Target, an HTH hxlR-type domain-containing protein from Streptomycetaceae: MTASDRSTPLSRAQNDLLQTLSARWTMHILLALHAFEDSRRFGEIQGDIPGISNRMLSSRLADLESSGLVSRHVAATRPVTITYRLTDLGQQVAVTPNRLRDVAASSAKSQ

Starting antibody Fv, with VH and VL each numbered sequentially: VH: QVQLVQSGAEVKKPGASVKVSCKASGYTFTNSAIHWVRQAPGQGLEWMGYIKPLTGYTKYNEKFKGKATMTSDTSASTAYMELSSLRSDDTAVYYCARLKDTKKGLAYWGQGTTVTVSS VL: DIVMTQSPSTLSASVGDRVTITCKASQSIDDRLAWYQQKPGKAPKLLISDASTLQSGVPSRFSGSGSGTEFTLTISSLQPDDFATYFCQQYLGAVRTFGQGTKLEIK

A model of the two together, with the target as the first chain:
Amino acid sequence: MTASDRSTPLSRAQNDLLQTLSARWTMHILLALHAFEDSRRFGEIQGDIPGISNRMLSSRLADLESSGLVSRHVAATRPVTITYRLTDLGQQVAVTPNRLRDVAASSAKSQ
Amino acid sequence: QVQLVQSGAEVKKPGASVKVSCKASGYTFTNSAIHWVRQAPGQGLEWMGYIKPLTGYTKYNEKFKGKATMTSDTSASTAYMELSSLRSDDTAVYYCARLKDTKKGLAYWGQGTTVTVSS
Amino acid sequence: DIVMTQSPSTLSASVGDRVTITCKASQSIDDRLAWYQQKPGKAPKLLISDASTLQSGVPSRFSGSGSGTEFTLTISSLQPDDFATYFCQQYLGAVRTFGQGTKLEIK
């Protein structure tokens, strides 16, 4: 293996994205939001991901918002409604977990 | 300007299939889902499902699973809906539609495609 | 599925009248409701989303209200262009569902 075969070091942005996606439940949240085109409430997202705790979902949504993958919206309703959706960047990133879903489905069939 | 232009009217016999097209323009095709809505003669609107062209993800109304198959061709900016094993009660106008970014209703509609199934 | 029931099925009114169309959901849909107008031979036109948000280019005589299970579309002063069929649609659940429609006829 020569020096020219070594991978290029990841940029800080690339590392940060991979770290975000590697956190437990993050890809599940991306898949749940991707399955709907409209904004989703916290409880609706939680219901789509069996086993995720309130604290974990809150933490992951905050991380995803901070990373620019999810936007948080406050609706002027009674009571006030807080919803989440994928940003344009989040939609692009969601391609990855969707491809993993497809790979997993194909692997199960060949077993 | 966002436009959804559908293929022309079809007349089919029972047992045949039909593939309706919906060509999109005026936006990046992979940024928004294409919904399909049917309307039987003199009847109301029925939501059939949608496809997200970016990933190929589909969501179907259970009523139309096995009847309708939604696909897309990103290189042609076109969504398709195929209806199989046609029956006379599949006679309807079929619309494609999409949301506007900040609005949750179906803001852009195709002109509709009339599918007539008769023996 | 969430059933949407509109009332009345047919409404006759005169130009200048205030008309109200009601849409009832079989379960709470919060504010996840749209209103559409459809004229014969034409695709539906979106009027209102999220129960009360008026779409760009829609005349201000149209308004929507409600949340939970009961919603209304109001036309404050009916114009000749407003004779059409009106549909509500919910989008809370996994499946979008339309109401059966309300035909608004001129008297």

All structures and binding effects described here are predicted by computation, and none has been measured in the laboratory.

## Variant 1

VH Pro53 to Ala changes a CDR-H2 residue that has no stable contact with the target. The edit is computed to be unfavorable, and the starting design remains the running best. No reliable bound structure emerges. Proline restricts the backbone, so it may hold the neighboring loop residues in position.

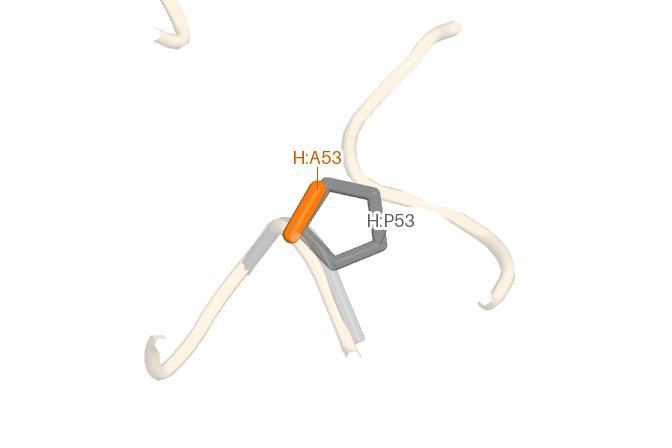
VH Pro53 to Ala, with the old side chain gray and the new one orange; target residues, blue in other close-ups, are too distant to appear. Only one of the repeated predictions is pictured each time, with dashes for its possible hydrogen bonds; some don't hold up in repeat predictions, and the text doesn't count them.

## Variant 2

VH Tyr50 to Glu is paired with VH Thr55 to Tyr. Tyr50 hydrogen-bonds to the backbone of target Ala35, while Thr55 hydrogen-bonds to target His34 and lies against His34, Val95 and Asn98. The predicted effect is negative. The variant cannot be placed with confidence, but glutamate may be too short to replace the tyrosine, or the new ring may crowd position 55.

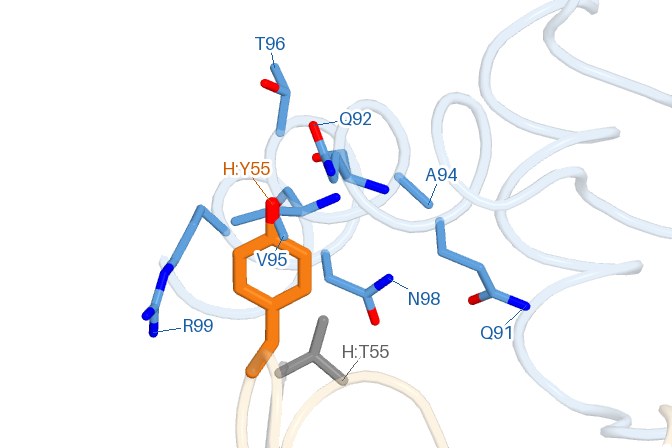
VH Thr55 to Tyr, overlaid on the earlier pose near target Gln91, Val95 and Asn98.

## Variant 3

VL Arg32 to Lys alters a CDR-L1 residue that forms salt bridges with target Asp38 and Glu44, hydrogen-bonds to the Ser39 backbone and sits near the like-charged Arg41. The edit is predicted to be tolerated, with no clear gain, and is not kept. Lysine only grazes target Asp38, so retaining a positive charge may matter more than the exact bonds.

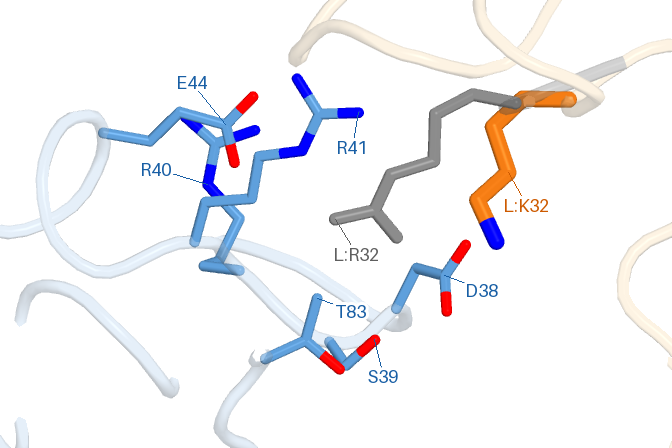
VL Arg32 to Lys among target Asp38, Ser39, Arg41 and Glu44.

## Variant 4

VL Leu92 to Lys changes a CDR-L3 residue whose backbone hydrogen-bonds to target Arg40. The computed effect is neutral, and leucine stays. Lysine makes the same bond, probably because a main-chain contact depends little on the side chain.

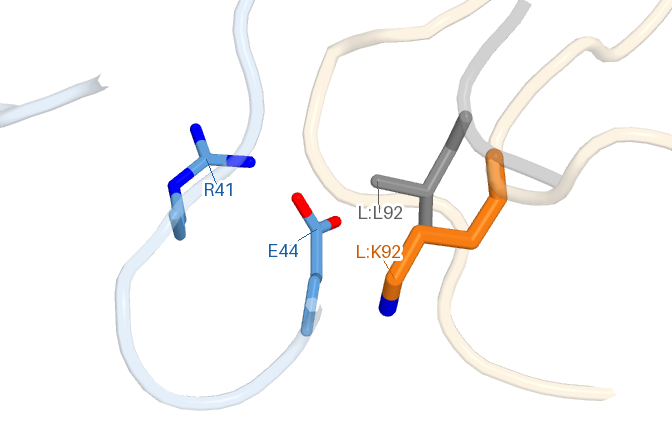
VL Leu92 to Lys beside target Arg41 and Glu44.

## Variant 5

CDR-H1 receives VH Ser32 to His and VH Ala33 to Gln. Ser32 brushes target Glu37, while Ala33 rests against that glutamate and bonds to it through its own backbone. By the model, this variant is less likely to bind. Its pose is uncertain, though the larger side chains may leave too little room for target Glu37.

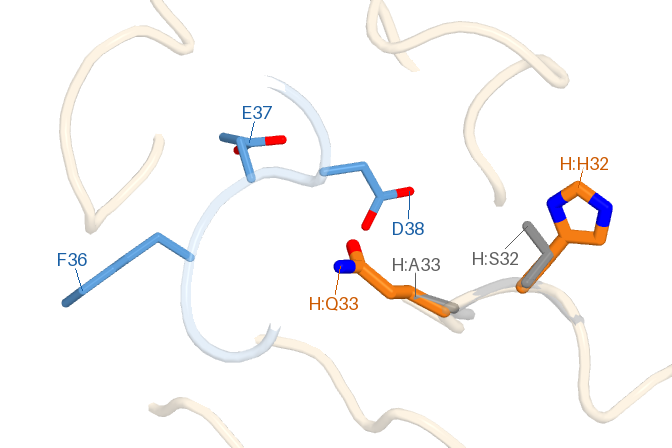
VH Ser32 to His and Ala33 to Gln, with target Phe36, Glu37 and Asp38.

## Variant 6

The edits, all in VH, are Ser32 to Ile, Leu54 to Phe, Tyr57 to Trp and Asp101 to Gly. Ser32 lightly touches target Glu37, Leu54 lies against target Gln91 and Val95, Tyr57 covers target His34 and Ala35, and Asp101 has no persistent contact. The set is predicted to be damaging, and no dependable complex results. Added bulk in CDR-H2 is one possible cause, but no edit is isolated.

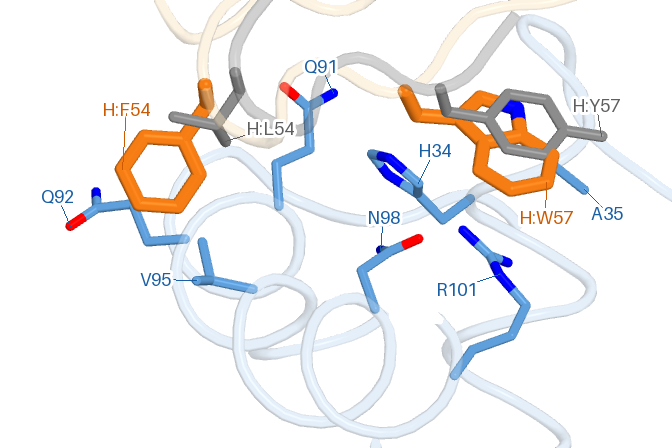
VH Leu54 to Phe and Tyr57 to Trp near target His34, Ala35, Gln91 and Val95.

## Variant 7

This variant combines VH Lys52 to Ser, Tyr57 to Gln, Leu99 to Tyr and Asp101 to Gln. Lys52 leans on target His34 and hydrogen-bonds to the backbone of His34 and Phe36. Tyr57 meets target His34 and Ala35, Leu99 meets target Glu37, and Asp101 has no steady partner. The combination is computed to be unfavorable. Its binding mode is unresolved, although removing both the lysine and the aromatic ring plausibly loosens the fit around target His34.

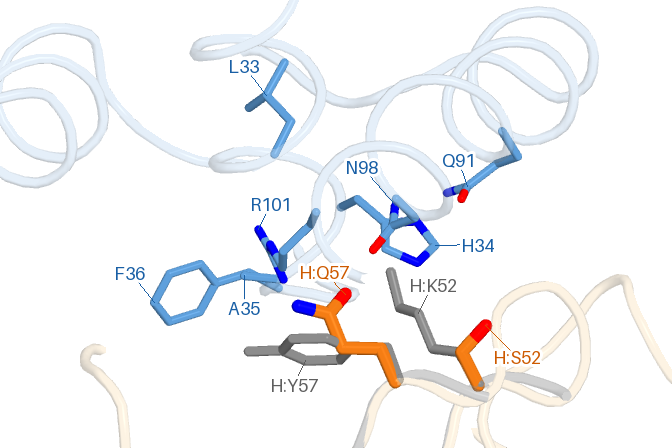
VH Lys52 to Ser and Tyr57 to Gln, overlaid on the earlier pose near target His34, Ala35 and Phe36.

## Variant 8

VH Lys52 to Gln and VH Tyr57 to Trp change the same residues along target His34 to Phe36. The predicted effect is negative, with no trustworthy placement. Glutamine may not reproduce lysine's bonds to the target backbone, and tryptophan may be too large, but the two effects cannot be separated.

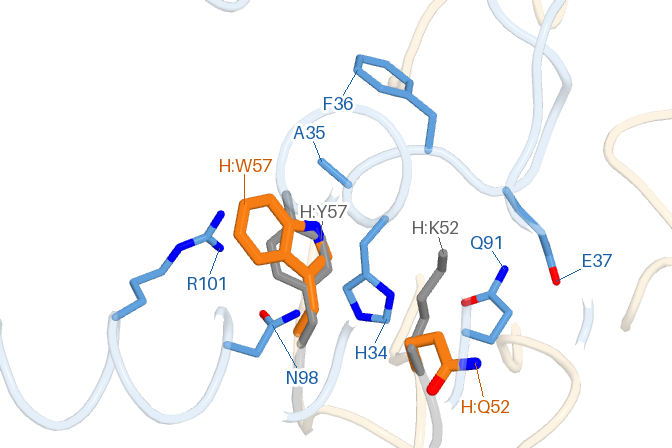
VH Lys52 to Gln and Tyr57 to Trp, superposed on the earlier pose beside target His34, Ala35 and Phe36.

## Variant 9

VH Thr55 to Tyr accompanies VL Asp31 to Gly. The threonine sits among target His34, Val95 and Asn98, and the aspartate forms a salt bridge with target Arg41. The model rates the variant less likely to bind and leaves its pose unsettled. Tyr55 is shared with variant 2, which suggests crowding at that position without proving it.

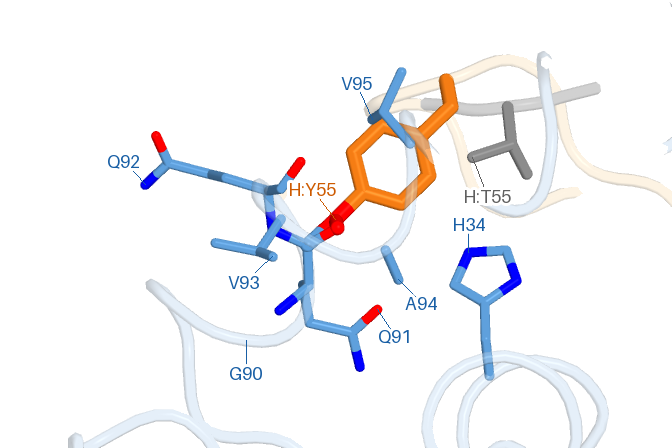
VH Thr55 to Tyr with target His34, Gln91 and Val95.

## Variant 10

VL Asp31 to Gln puts a neutral amide in place of the acid paired with target Arg41. The edit is computed to be favorable, and this variant becomes the running best. Gln31 makes no lasting contact, but VH Lys104 gains a salt bridge with target Asp38. The interface may settle differently, though trading one ion pair for another does not clearly explain the gain.

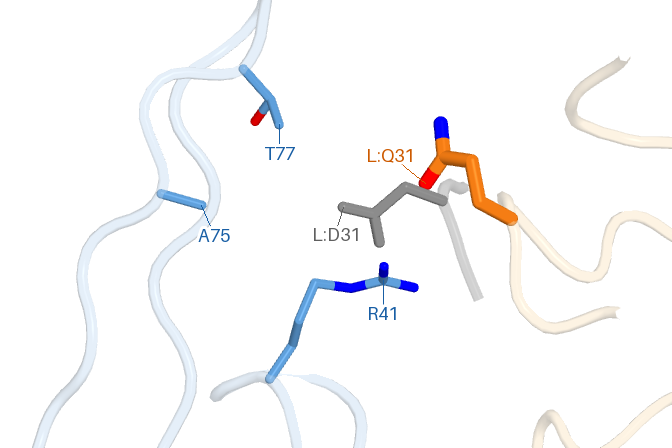
VL Asp31 to Gln near target Arg41, Ala75 and Thr77.

## Variant 11

VH Leu99 to Thr joins VL Asp30 to Thr, Arg32 to Leu and Leu92 to Phe. Leu99 rests on target Glu37, and Asp30 pairs with target Arg41 close to Glu44. Arg32 bonds to target Glu44 and the Ser39 backbone, and the Leu92 backbone bonds to target Arg40. The set is predicted to be severely damaging and is dropped. No reliable structure is available, but stripping the charges from CDR-L1 probably suits this charged target patch poorly.

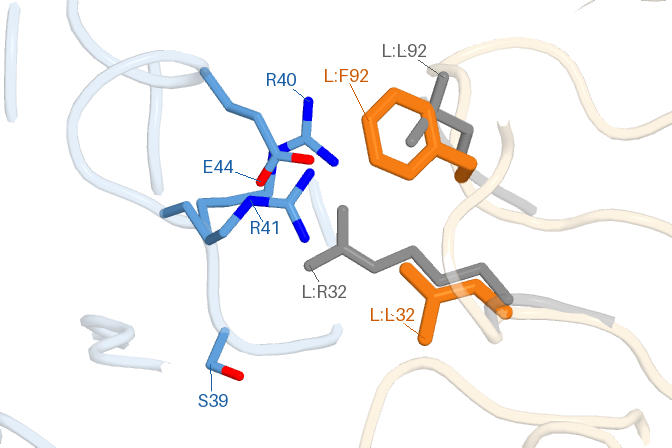
VL Arg32 to Leu and Leu92 to Phe, overlaid on the earlier pose near target Ser39, Arg40, Arg41 and Glu44.

## Variant 12

VH Asn31 to Lys adds a charge at a CDR-H1 position with no regular target contact. By the model, binding is about as likely as before, so the running best is unchanged. Lys31 forms a salt bridge with target Asp88 while VH Lys104 loses its bridge to target Asp38, and these changes may cancel.

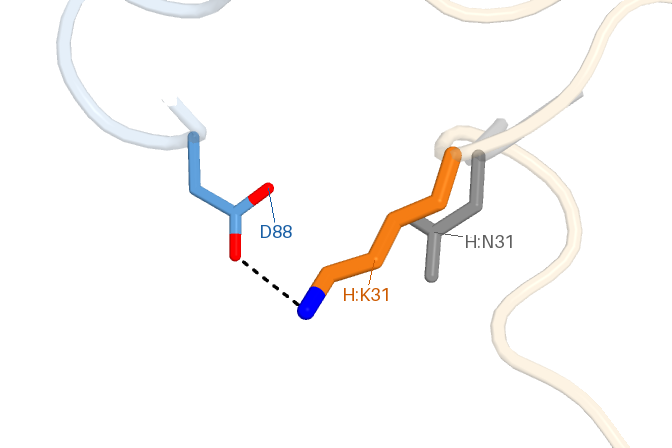
VH Asn31 to Lys beside target Asp88.

## Variant 13

VH Asn31 to Lys, Thr55 to Asp and Thr102 to Asp come with VL Gln31 to Asp, which restores the starting residue. Of the old residues only Thr55 has steady contacts, with target His34, Val95 and Asn98. The predicted effect is positive, and all four edits enter the running best.

VH Asp55 hydrogen-bonds to target Asn98 as well as His34 and still touches Val95. VH Lys31 pairs with target Asp88, and VL Arg96 replaces VH Lys104 as the partner of target Asp38. Neither VH Asp102 nor VL Asp31 makes a stable contact. The added polar bonds may explain the gain, but no single edit can be credited.

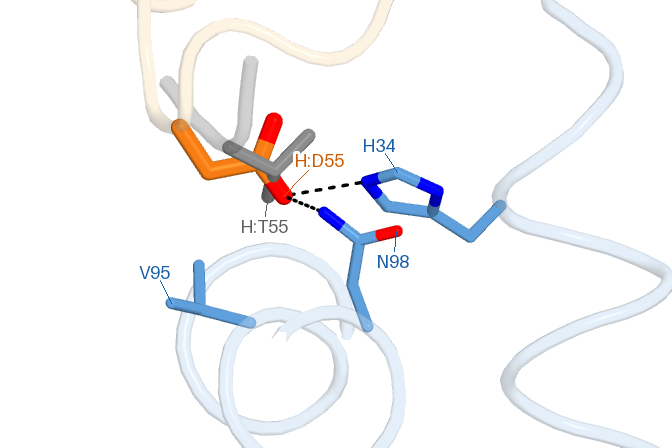
VH Thr55 to Asp among target His34, Val95 and Asn98.

## Variant 14

VH Ala33 to Tyr and Leu54 to Gln are combined with VL Arg32 to Tyr and Tyr91 to His. Ala33 contacts target Glu37, Leu54 meets target Gln91 and Val95, Arg32 bonds to the target Ser39 backbone, and Tyr91 skims target Asp38. The variant is computed to be strongly unfavorable and cannot be positioned reliably. A large ring at VH position 33 could obstruct target Glu37, consistent with variant 5, though the other edits may contribute.

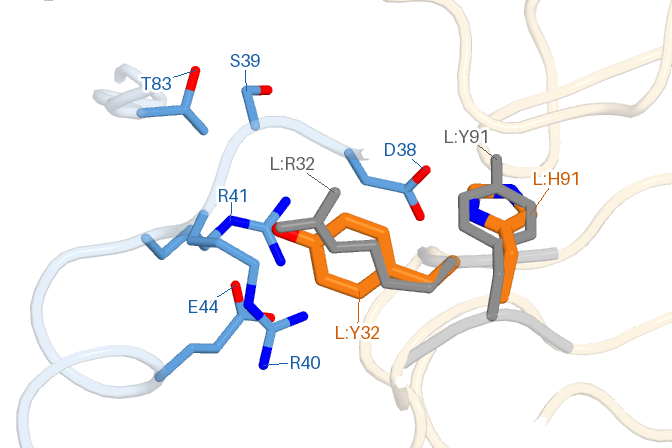
VL Arg32 to Tyr and Tyr91 to His, superposed on the earlier pose near target Asp38, Ser39 and Arg41.

## Variant 15

VH Tyr57 to Asn replaces a ring that now lies against target His34, Ala35 and Arg101. This edit alone makes the design far less likely to bind, by the model. The new contacts are uncertain, but a small amide probably cannot cover the surface that tyrosine does.

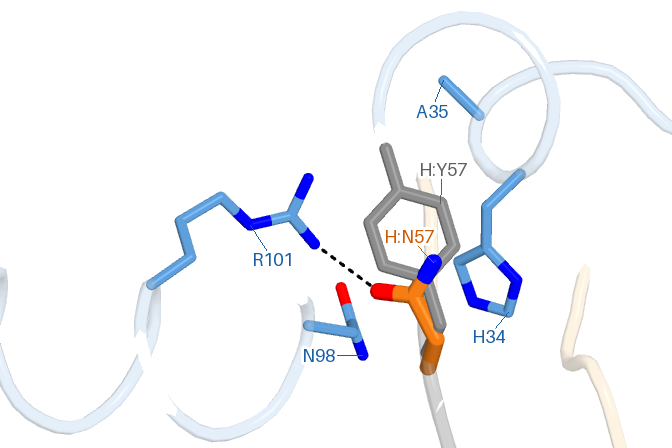
VH Tyr57 to Asn with target His34, Ala35, Asn98 and Arg101.

## Variant 16

VH Asp55 to Pro changes the residue that hydrogen-bonds to target His34 and Asn98 and touches Val95. The predicted effect is strongly negative, and aspartate stays. Proline keeps only the Val95 contact. VH Leu54 also loses target Val95, and VH Tyr57 loses target Ala35 and Arg101, suggesting that proline shifts the loop as well as removing its hydrogen bonds at this position.

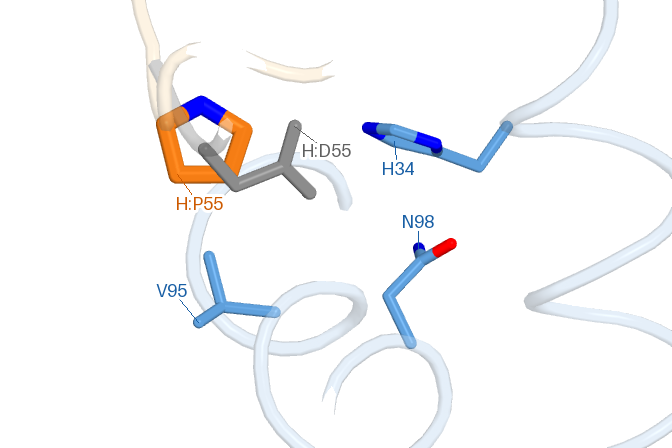
VH Asp55 to Pro among target His34, Val95 and Asn98.

## Variant 17

VH Lys104 to Gly is paired with VL Asp30 to Asn. In the running best, Lys104 has no stable contact and Asp30 forms a salt bridge with target Arg41. The pair is predicted to be highly advantageous, and both edits are carried forward.

VL Asn30 hydrogen-bonds to target Glu44, and VH Gly104 just reaches target Asp38. Elsewhere, VH Asp102 gains a backbone-to-backbone hydrogen bond with target Ser39, VH Ser32 replaces VH His35 in bonding to target Glu37, and VH Tyr57 trades target Ala35 for Asn98. VL Arg96 loses its bridge to target Asp38. Glycine may let CDR-H3 settle against the target loop, and a neutral amide may suit Glu44 better than an acid does. Either edit could account for most of the gain.

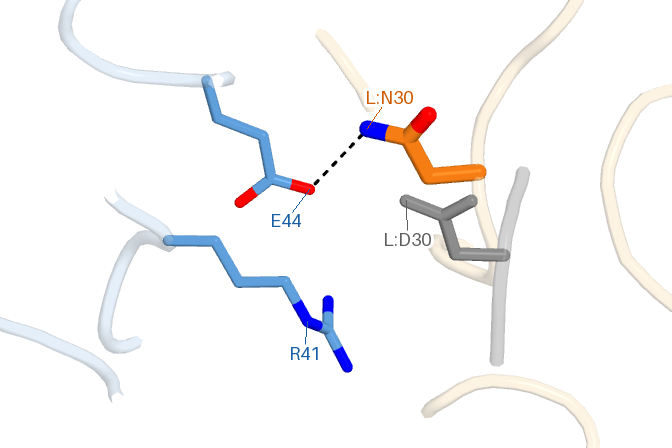
VL Asp30 to Asn beside target Arg41 and Glu44.

## Variant 18

VH Leu99 to Asn and Lys103 to Tyr accompany VL Arg32 to Leu and Tyr91 to His. Leu99 rests on target Glu37, Lys103 grazes target Asp38, and Tyr91 brushes target Phe36, Asp38 and Arg40. Arg32 forms salt bridges with target Asp38 and Glu44 and bonds to the Ser39 backbone. The set is computed to be strongly unfavorable and is not kept.

VH Asn99 hydrogen-bonds to target Glu37 and Asp38, and VL His91 to Asp38. However, VL Leu32 scarcely reaches target Arg41 and Glu44, VH Tyr103 has no steady partner, and VH Tyr57 loses target Arg101. The new hydrogen bonds may fail to compensate for removing a positive charge from beside the target's acids.

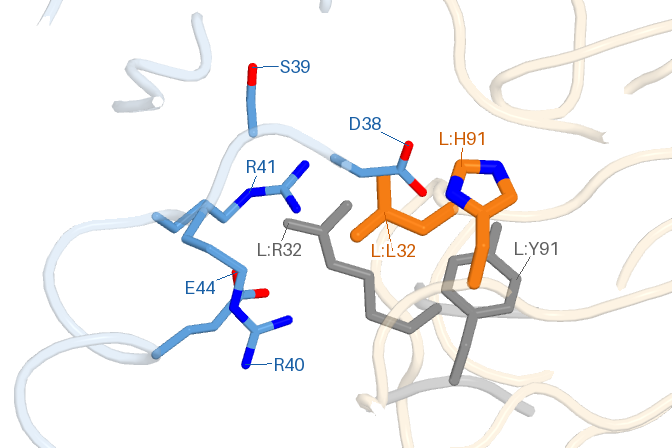
VL Arg32 to Leu and Tyr91 to His with target Asp38, Ser39, Arg41 and Glu44.

## Overall best design

Variant 17 is the overall best: VH: QVQLVQSGAEVKKPGASVKVSCKASGYTFTKSAIHWVRQAPGQGLEWMGYIKPLDGYTKYNEKFKGKATMTSDTSASTAYMELSSLRSDDTAVYYCARLKDDKGGLAYWGQGTTVTVSS VL: DIVMTQSPSTLSASVGDRVTITCKASQSINDRLAWYQQKPGKAPKLLISDASTLQSGVPSRFSGSGSGTEFTLTISSLQPDDFATYFCQQYLGAVRTFGQGTKLEIK

It differs from the start by VH Asn31 to Lys, Thr55 to Asp, Thr102 to Asp and Lys104 to Gly, and by VL Asp30 to Asn. By the model it is far more likely to bind than the starting design, and its interface is predicted with moderate confidence.

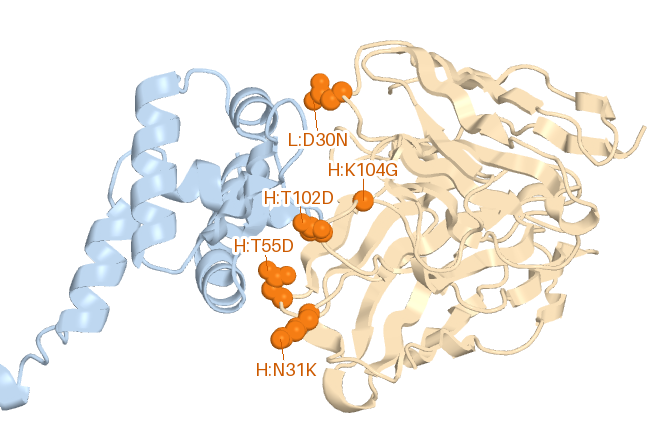
The whole final complex, with the target pale blue, the binder pale orange and side chains that differ from the start as orange spheres.

## What the predictions favor

Against the target's helical surface at His34, Val95 and Asn98, the predictions favor tyrosine at VH 57 and a short hydrogen-bonding residue such as aspartate at VH 55, supported by VH Pro53. Single edits show that each of these positions matters. VH Tyr50 and Lys52 bond to the target backbone, VH Leu54 supplies nonpolar contact, and VH Lys31 reaches target Asp88, although that edit alone is predicted to be neutral.

Along the charged target stretch from Glu37 to Glu44, the favored pattern has small residues at VH 32 and 33, leucine at VH 99, and a CDR-H3 with Asp102 and Gly104 that approaches target Ser39. It includes a neutral amide at VL 30 and a positive residue, arginine or lysine, at VL 32. These preferences rest mostly on combined edits and are less certain. VL 92 accepts leucine or lysine, and the salt bridge from VL 31 appears dispensable.

The predictions argue most directly against alanine at VH 53, proline at VH 55 and asparagine at VH 57. More tentatively, they favor avoiding bulky residues at VH 32, 33 and 55, tryptophan at VH 57, and loss of the positive charge at VH 52 or VL 32.